Target, queuine tRNA-ribosyltransferase from a Synergistaceae bacterium: MFDCVLPTRNGRNGTLLTARGPINIKSKIYERDFSPLDPECDCYACRTFSRAYIRHLYRTGEILASRLCSWHNLRFLVALAEKMRQAILDGTFPAFREDFTASYASGSGE

Starting nanobody (VHH): QVQLQESGGGSVQAGGSLRLSCVASGSISGDNPMDWYRQAPGKQRELVAGITRRGSTLYGDFVKGRFTISRDNAKNTVYLQMDSLKPEDTAVYYCAALREDSYYGIEHYWGHGTQVTVSS

Predicted structure:
């Protein structure tokens, strides 16, 4: 994982990390997207707020939006690190890396 | 602490109008992000409308221009004007305020809800 991005910097910029790649939550394509931030995540922000709602907060400069996105990004990276550790212990890390990299690259640009 | 009190609910015929009000008091100002949610029996709570500190608004897809959120900061009150009501709008409507809590981060504070019933 050679291009990890700091969760707090990405939260300020509106970059939301997902297993299917980063998304810019401030993008107009999420203006009416009421699905969870990351449907595969159970952090507080993902359980509580939709993409459209967080975008709405960002567009008006609400500092709360950046805190919510940073919270998710940190949880994503912690969960990823744990999955990597387990794959190393299980001897399955090369397969894990290939699968993750393929999925992460396929979602870029959302 | 923070108290939210909804009013203005009731029964109307389809096509009618209602105006909901939510007065905020306690340790919250009228300029926090404030929202209206609704929950029908057997359904999950869903966002109806939100208004930010700076007055920008967001509406759920099902609103389709029928509802208008507004606020009066001098009265610490947020309103939801509901026009062209449909039976599908029948639900309990909740006011919510989004506030930063230094210990728990960011919290919704909820009112008790007000019933809106739209008959065909």
């Amino acid at each position: 994982m050679f291009d990890c991005v700091l969760p707090t910097r990405n939260g300020r910029n509106g970059t939301l990390l997902t297993a299917r790649g980063p998304i810019n939550i401030k993008s107009k394509i999420y203006e009416r997207d009421f699905s969870p931030l990351d449907p595969e995540c159970d952090c507080y922000a993902c359980r509580t707020f939709s993409r459209a709602y967080i975008r709405h907060l960002y567009r008006t400069g609400e500092i709360l939006a950046s805190r919510l996105c940073s919270w998710h990004n940190l949880r994503f990276l912690v969960a990823l690190a744990e999955k990597m550790r387990q794959a190393i212990l299980d001897g399955t890390f090369p397969a894990f890396r290939e699968d993750f990299t393929a999925s992460y690259a396929s979602g870029s640009g959302e | 602490q923070v108290q939210l009190q909804e009013s203005g609910g009731g029964s109307v015929q389809a096509g009618g109008s209602l105006r909901l009000s939510c007065v905020a008091s306690g340790s919250i100002s009228g300029d926090n992000p404030m929202d209206w949610y609704r929950q029908a029996p057997g359904k999950q709570r869903e966002l109806v409308a939100g208004i930010t500190r700076r007055g920008s608004t967001l509406y759920g897809d099902f609103v389709k221009g029928r509802f208008t959120i507004s606020r009066d900061n001098a009265k610490n009150t947020v309103y939801l004007q509901m026009d062209s009501l449909k039976p599908e709008d029948t639900a309990v409507y909740y006011c919510a305020a989004l506030r930063e809590d230094s210990y728990y981060g960011i919290e919704h504070y909820w009112g008790h809800g007000t019933q809106v019933t739209v008959s065909s």

The site was mostly helical, with aromatic and aliphatic target residues (Y44, F49, Y53, L57, L64, L68) bordered by charged ones (R32, E62, R67). The binder's CDR1 lay against target Y53 and L57, CDR2 stretched from F34 to E62, and CDR3 covered Y44, F49 and the helix bearing L64. Residues were numbered sequentially along each chain, not by an antibody scheme, and replacements were always in the binder. All structures and outcomes here were computed predictions, untested by experiment.

The first candidate carried three CDR2 replacements: T to L at position 52, R to K at 53 and S to K at 56. Its predicted hold on the target was weaker than that of the starting design, which remained the parent sequence. Binder T52 had rested against target H56, T60 and E62, R53 had formed a salt bridge with E62, and S56 had touched T60. The candidate had no reliable pose, so crowding or a disturbed salt bridge were only possible causes.

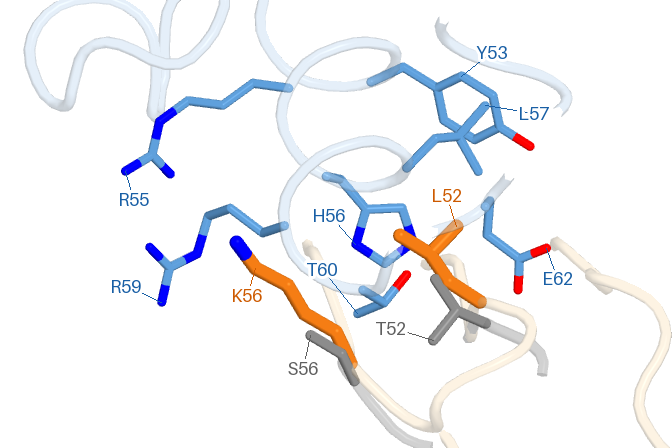
T to L at 52 and S to K at 56, overlaid on the parent pose near target H56, T60 and E62, with old side chains gray, new ones orange and target residues blue. Each close-up shows one of several predicted models, with close polar atoms joined by dashes; some don't hold up in repeat predictions, and the text doesn't count them.

Engineered into the parent sequence, T to S at position 57 and Y to R at 59 loosened predicted binding. These CDR2 residues had only grazed target H56 and F34, respectively. The candidate could not be placed with confidence, and such light contacts did not explain the loss.

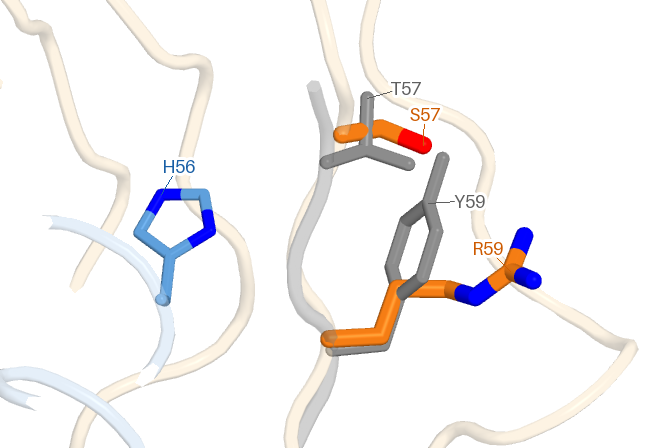
T to S at 57 and Y to R at 59, overlaid on the parent pose near target H56.

Given P to K at position 33 and G to D at 50, predicted binding dropped. In CDR1, P33 had leaned on target L57, while G50 in CDR2 had brushed target H56. No dependable pose emerged, but burying new charges at these small residues may have been costly.

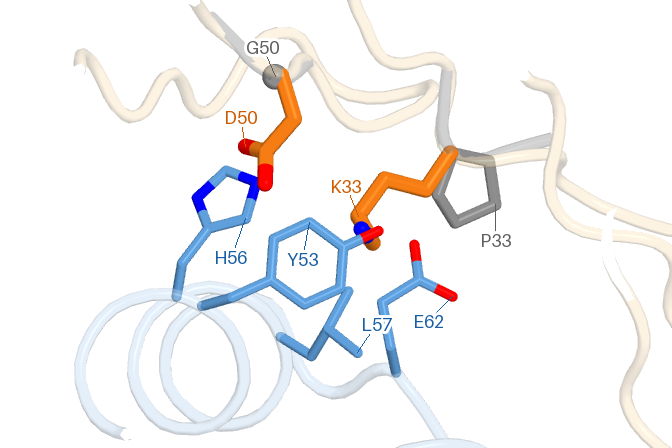
P to K at 33 and G to D at 50, overlaid on the parent pose near target Y53, H56 and L57.

After E to L at position 100, the binder was predicted to hold the target more tightly than the parent sequence did. This CDR3 glutamate had lain against target L64 and R67, forming a salt bridge with the latter. Leucine gave up the bridge but kept both neighbours, and the backbone of binder Y59 gained a hydrogen bond to target R32. A nonpolar side chain probably suited L64 and the hydrocarbon stem of R67 better than a charge did. This candidate became the parent sequence.

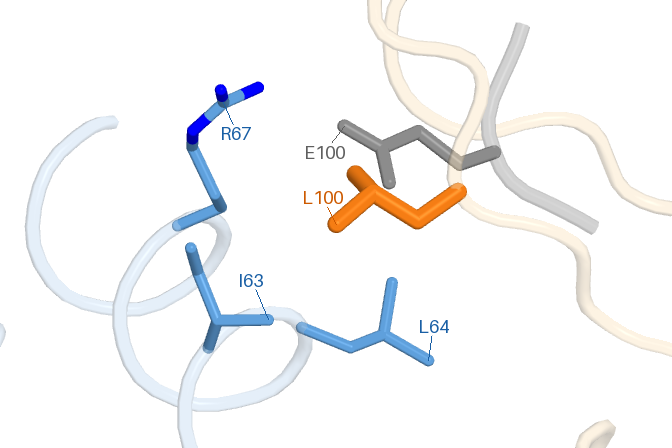
E to L at 100, beside target I63, L64 and R67.

In the candidate with L to A at position 58, the predicted hold was far weaker. This CDR2 leucine had nestled among target F34, A52, Y53 and H56. No trustworthy pose remained, and alanine was presumably too short to fill that largely aromatic hollow.

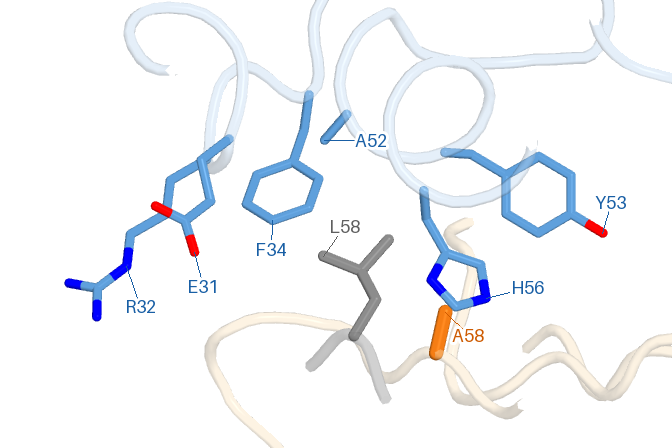
L to A at 58, among target F34, A52, Y53 and H56.

Introducing P to V at position 33 preserved predicted binding. Proline had touched target L57 and L64, whereas valine, similarly small and nonpolar, reached only L57. Binder H108 gained a hydrogen bond to target Y44, while binder T52 lost one to target T60. The parent sequence was retained.

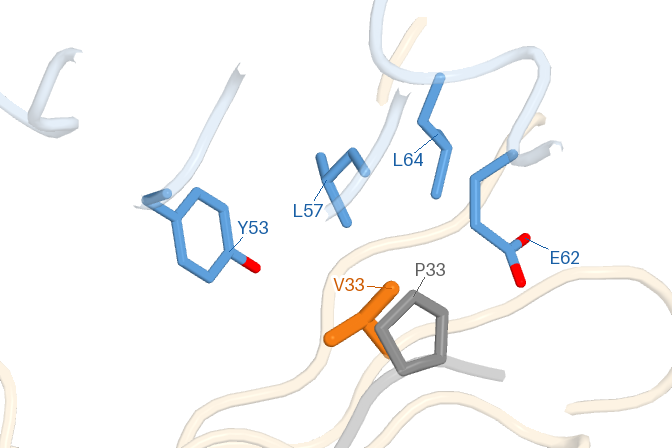
P to V at 33, near target L57, E62 and L64.

With R to K at position 54, predicted binding stayed level. Either side chain lay against target T60 and carried a positive charge, and the backbone of binder I106 gained a hydrogen bond to target Y44. Arginine seemed to offer nothing special at this CDR2 position, and the replacement was not kept.

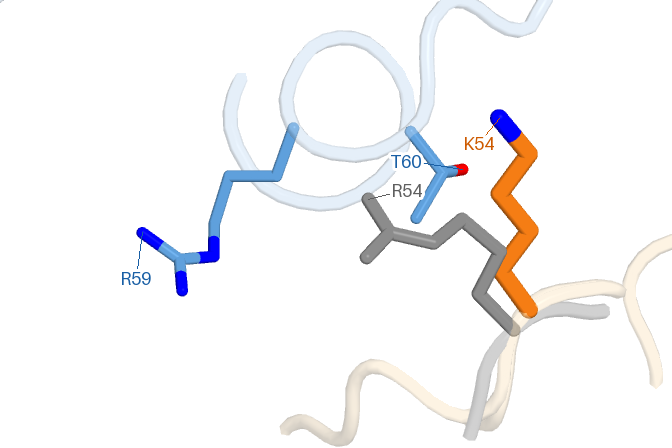
R to K at 54, near target R59 and T60.

After N to S at position 32, P to V at 33 and Y to F at 103, the modelled grip was much tighter than that of the parent sequence. Valine touched target E62 as well as the L57 and L64 that proline had reached. Binder L47 met target Y53 and binder R53 gained a salt bridge to target E62, although some contacts with T60 and L64 were lost. Positions 32 and 103 had no lasting target contact before or after, and valine alone had been neutral, so the gain may have involved loop shape and belonged to no single replacement. All three passed into the new parent sequence.

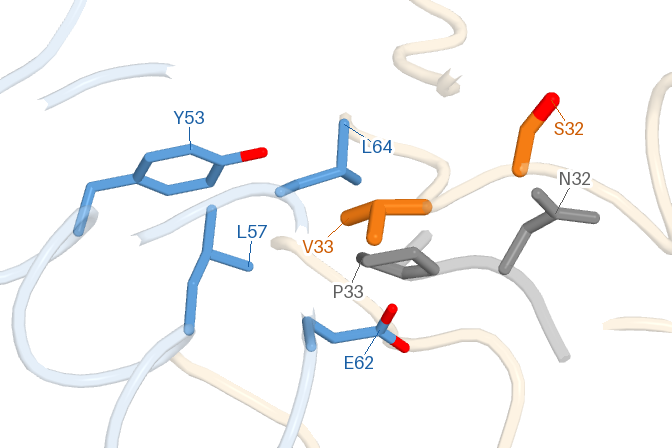
P to V at 33 and N to S at 32, with target Y53, L57, E62 and L64.

In the candidate with V to P at position 33 and R to K at 54, the predicted hold was weaker. Proline met the same target residues as valine, and position 54 still only skimmed the target. Binder L47 lost its packing against target Y53, as did H108 against target Y44. Since lysine had been neutral earlier, valine may have mattered in this background, though the two were not separated.

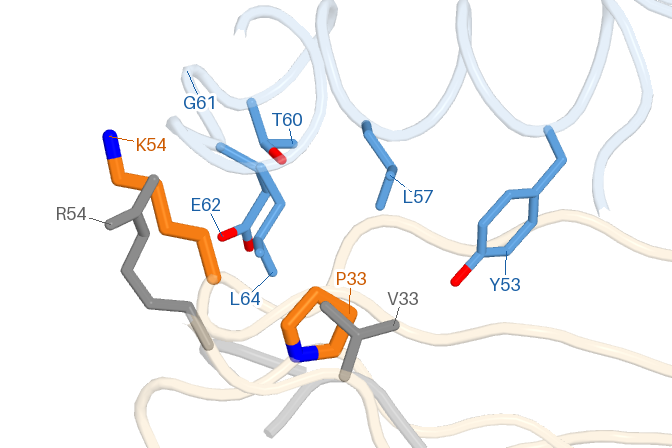
V to P at 33 and R to K at 54, near target L57, T60, E62 and L64.

Built into the parent sequence, T to Y at position 52 and I to F at 106 greatly loosened predicted binding. T52 had fitted against target H56, T60 and E62, and I106 in CDR3 against target R67, L68 and W71. Both replacements added bulk, and without a credible pose this candidate alone could not show which was poorly tolerated.

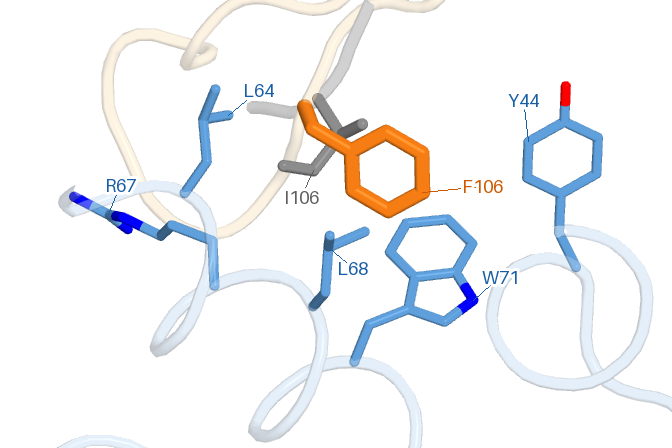
I to F at 106, with target Y44, R67, L68 and W71.

Given R to S at position 54 and I to F at 106, predicted binding rose. Position 54 remained marginal, while phenylalanine settled against target Y44, L68 and W71, a plausible home for an aromatic ring. It no longer lay on target R67, which gained hydrogen bonds to the backbone of binder D101 and G105. The contacts pointed to phenylalanine without isolating it, and suggested that tyrosine at 52 had been the previous candidate's problem. Both replacements entered the parent sequence.

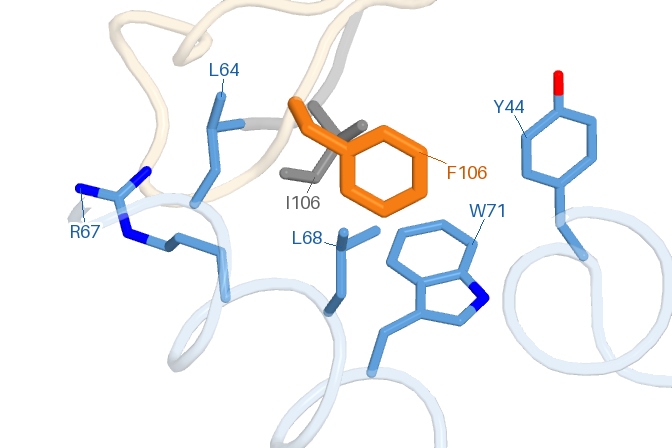
I to F at 106, with target Y44, L64, L68 and W71.

After L to G at position 100 and Y to F at 104, the binder was expected to hold on more loosely than the parent sequence did. Leucine had covered target I63, L64 and R67, and tyrosine had lain along R67. Both new CDR3 residues made only glancing contact. A new hydrogen bond from the backbone of binder F103 to target R67 apparently did not offset the lost packing.

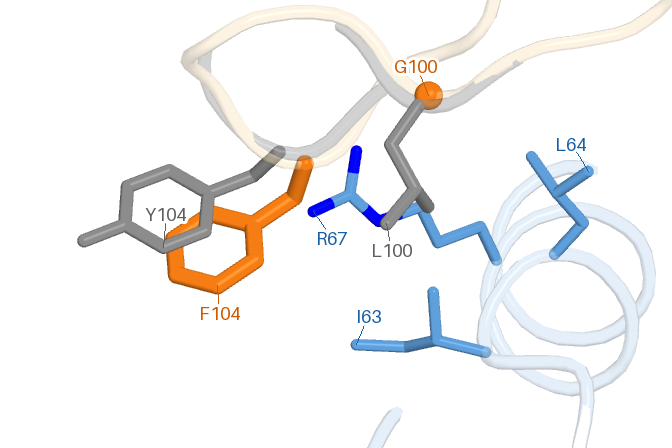
L to G at 100 and Y to F at 104, beside target I63, L64 and R67.

In the candidate with L to E at position 100 and H to L at 108, the predicted hold was far weaker. Glutamate made no persistent target contact, leaving the patch on I63, L64 and R67 without its leucine. At 108 in CDR3, histidine had both packed against and hydrogen-bonded to target Y44. Leucine bonded to it through the backbone and lay against target T48 and F49. The result agreed with the earlier preference for leucine at 100, though either replacement could have contributed.

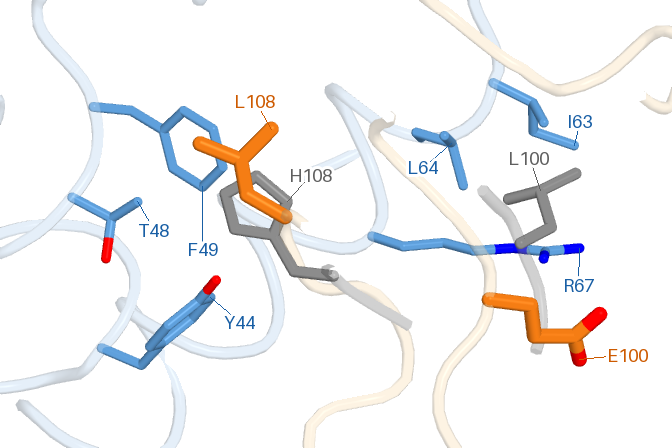
H to L at 108 and L to E at 100, with target Y44, F49, L64 and R67.

Together, V to T at position 33, T to S at 52 and L to Y at 98 sharply loosened predicted binding. Of the target residues, T33 kept L57 but lost L64, and S52 retained only T60. In CDR3, L98 had bridged target F49, Y53 and L64, whereas tyrosine kept only L64 and hydrogen-bonded to E62. Binder R53 also lost contacts with target E62. New polar bonds seemed a poor exchange for nonpolar packing, though the blame could not be divided.

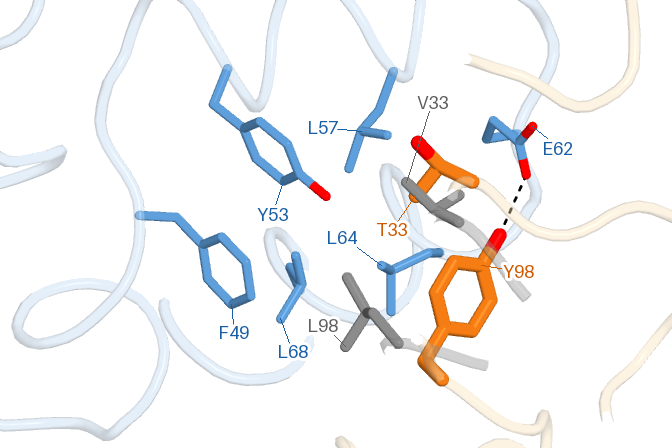
L to Y at 98 and V to T at 33, with target F49, Y53, L57, E62 and L64.

With R to K at position 99, F to I at 106 and H to R at 108, predicted binding fell steeply. CDR3 position 99 grazed target L64 either way. Isoleucine traded target Y44 and W71 for L64 and R67, and arginine kept target F49 but lost Y44. Leaving Y44 without either ring was a likely cause.

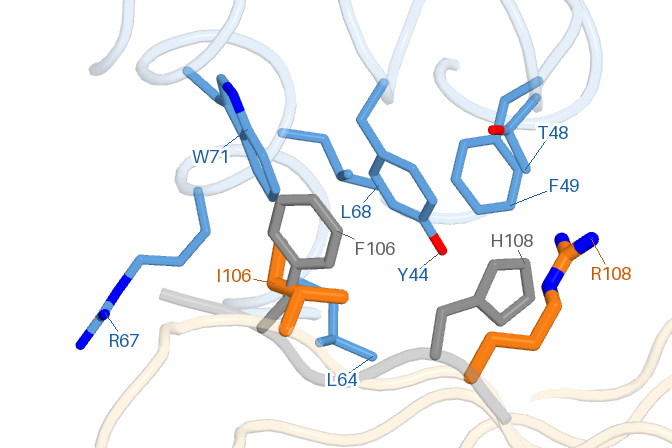
F to I at 106 and H to R at 108, with target Y44, F49, L68 and W71.

After R to I at position 99 and F to M at 106, the modelled grip was far looser than that of the parent sequence. No convincing pose was found. Flexible methionine may have filled the space among target Y44, L68 and W71 less well than a ring, although R99, despite scant target contact, could have supported the loop.

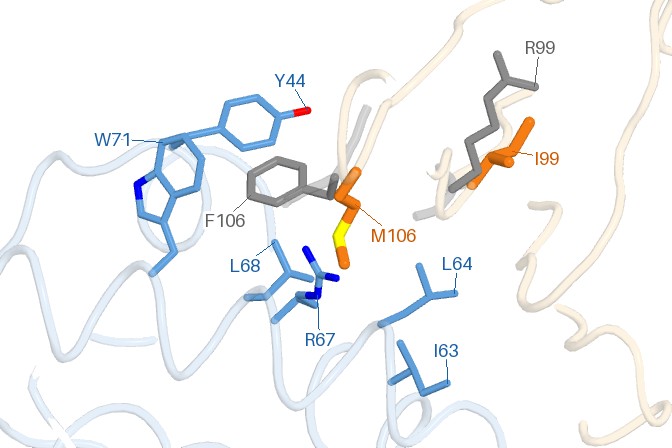
F to M at 106 and R to I at 99, with target Y44, L64, L68 and W71.

The best design carried S32, V33, S54, L100, F103 and F106. It had a confidently modelled interface and was predicted to bind far better than the starting nanobody.

Final sequence: QVQLQESGGGSVQAGGSLRLSCVASGSISGDSVMDWYRQAPGKQRELVAGITRSGSTLYGDFVKGRFTISRDNAKNTVYLQMDSLKPEDTAVYYCAALRLDSFYGFEHYWGHGTQVTVSS

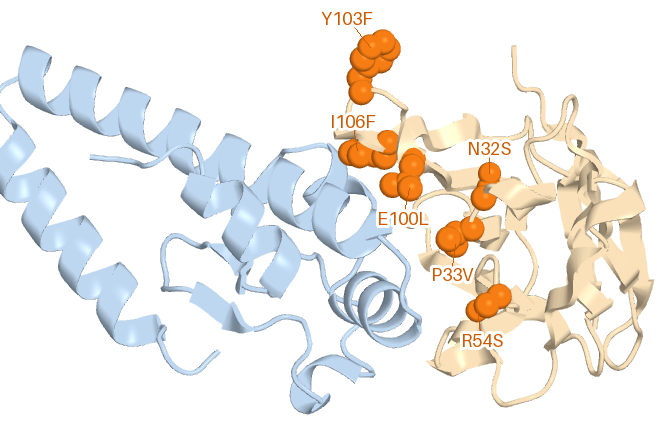
The final complex, with the target pale blue, the binder pale orange and side chains differing from the start as orange spheres.

The predictions favored nonpolar side chains fitted to the target's hydrophobic patches. The clearest cases were binder L58 against target F34, Y53 and H56, and L100 against I63, L64 and R67. Combined replacements also supported an aromatic ring at 106 against target Y44, L68 and W71, leucine at 98, compact V33 and T52, and histidine at 108 beside target Y44. Polar contacts from binder D35 to target Y53, R53 to E62, D61 to R32 and the CDR3 backbone to R67 completed the interface, while position 54 appeared tolerant. The predictions disfavored shortening L58 or restoring a charge at 100 and, less certainly, placing bulk at 52, adding charges at 33 and 50, or removing the rings at 106 and 108.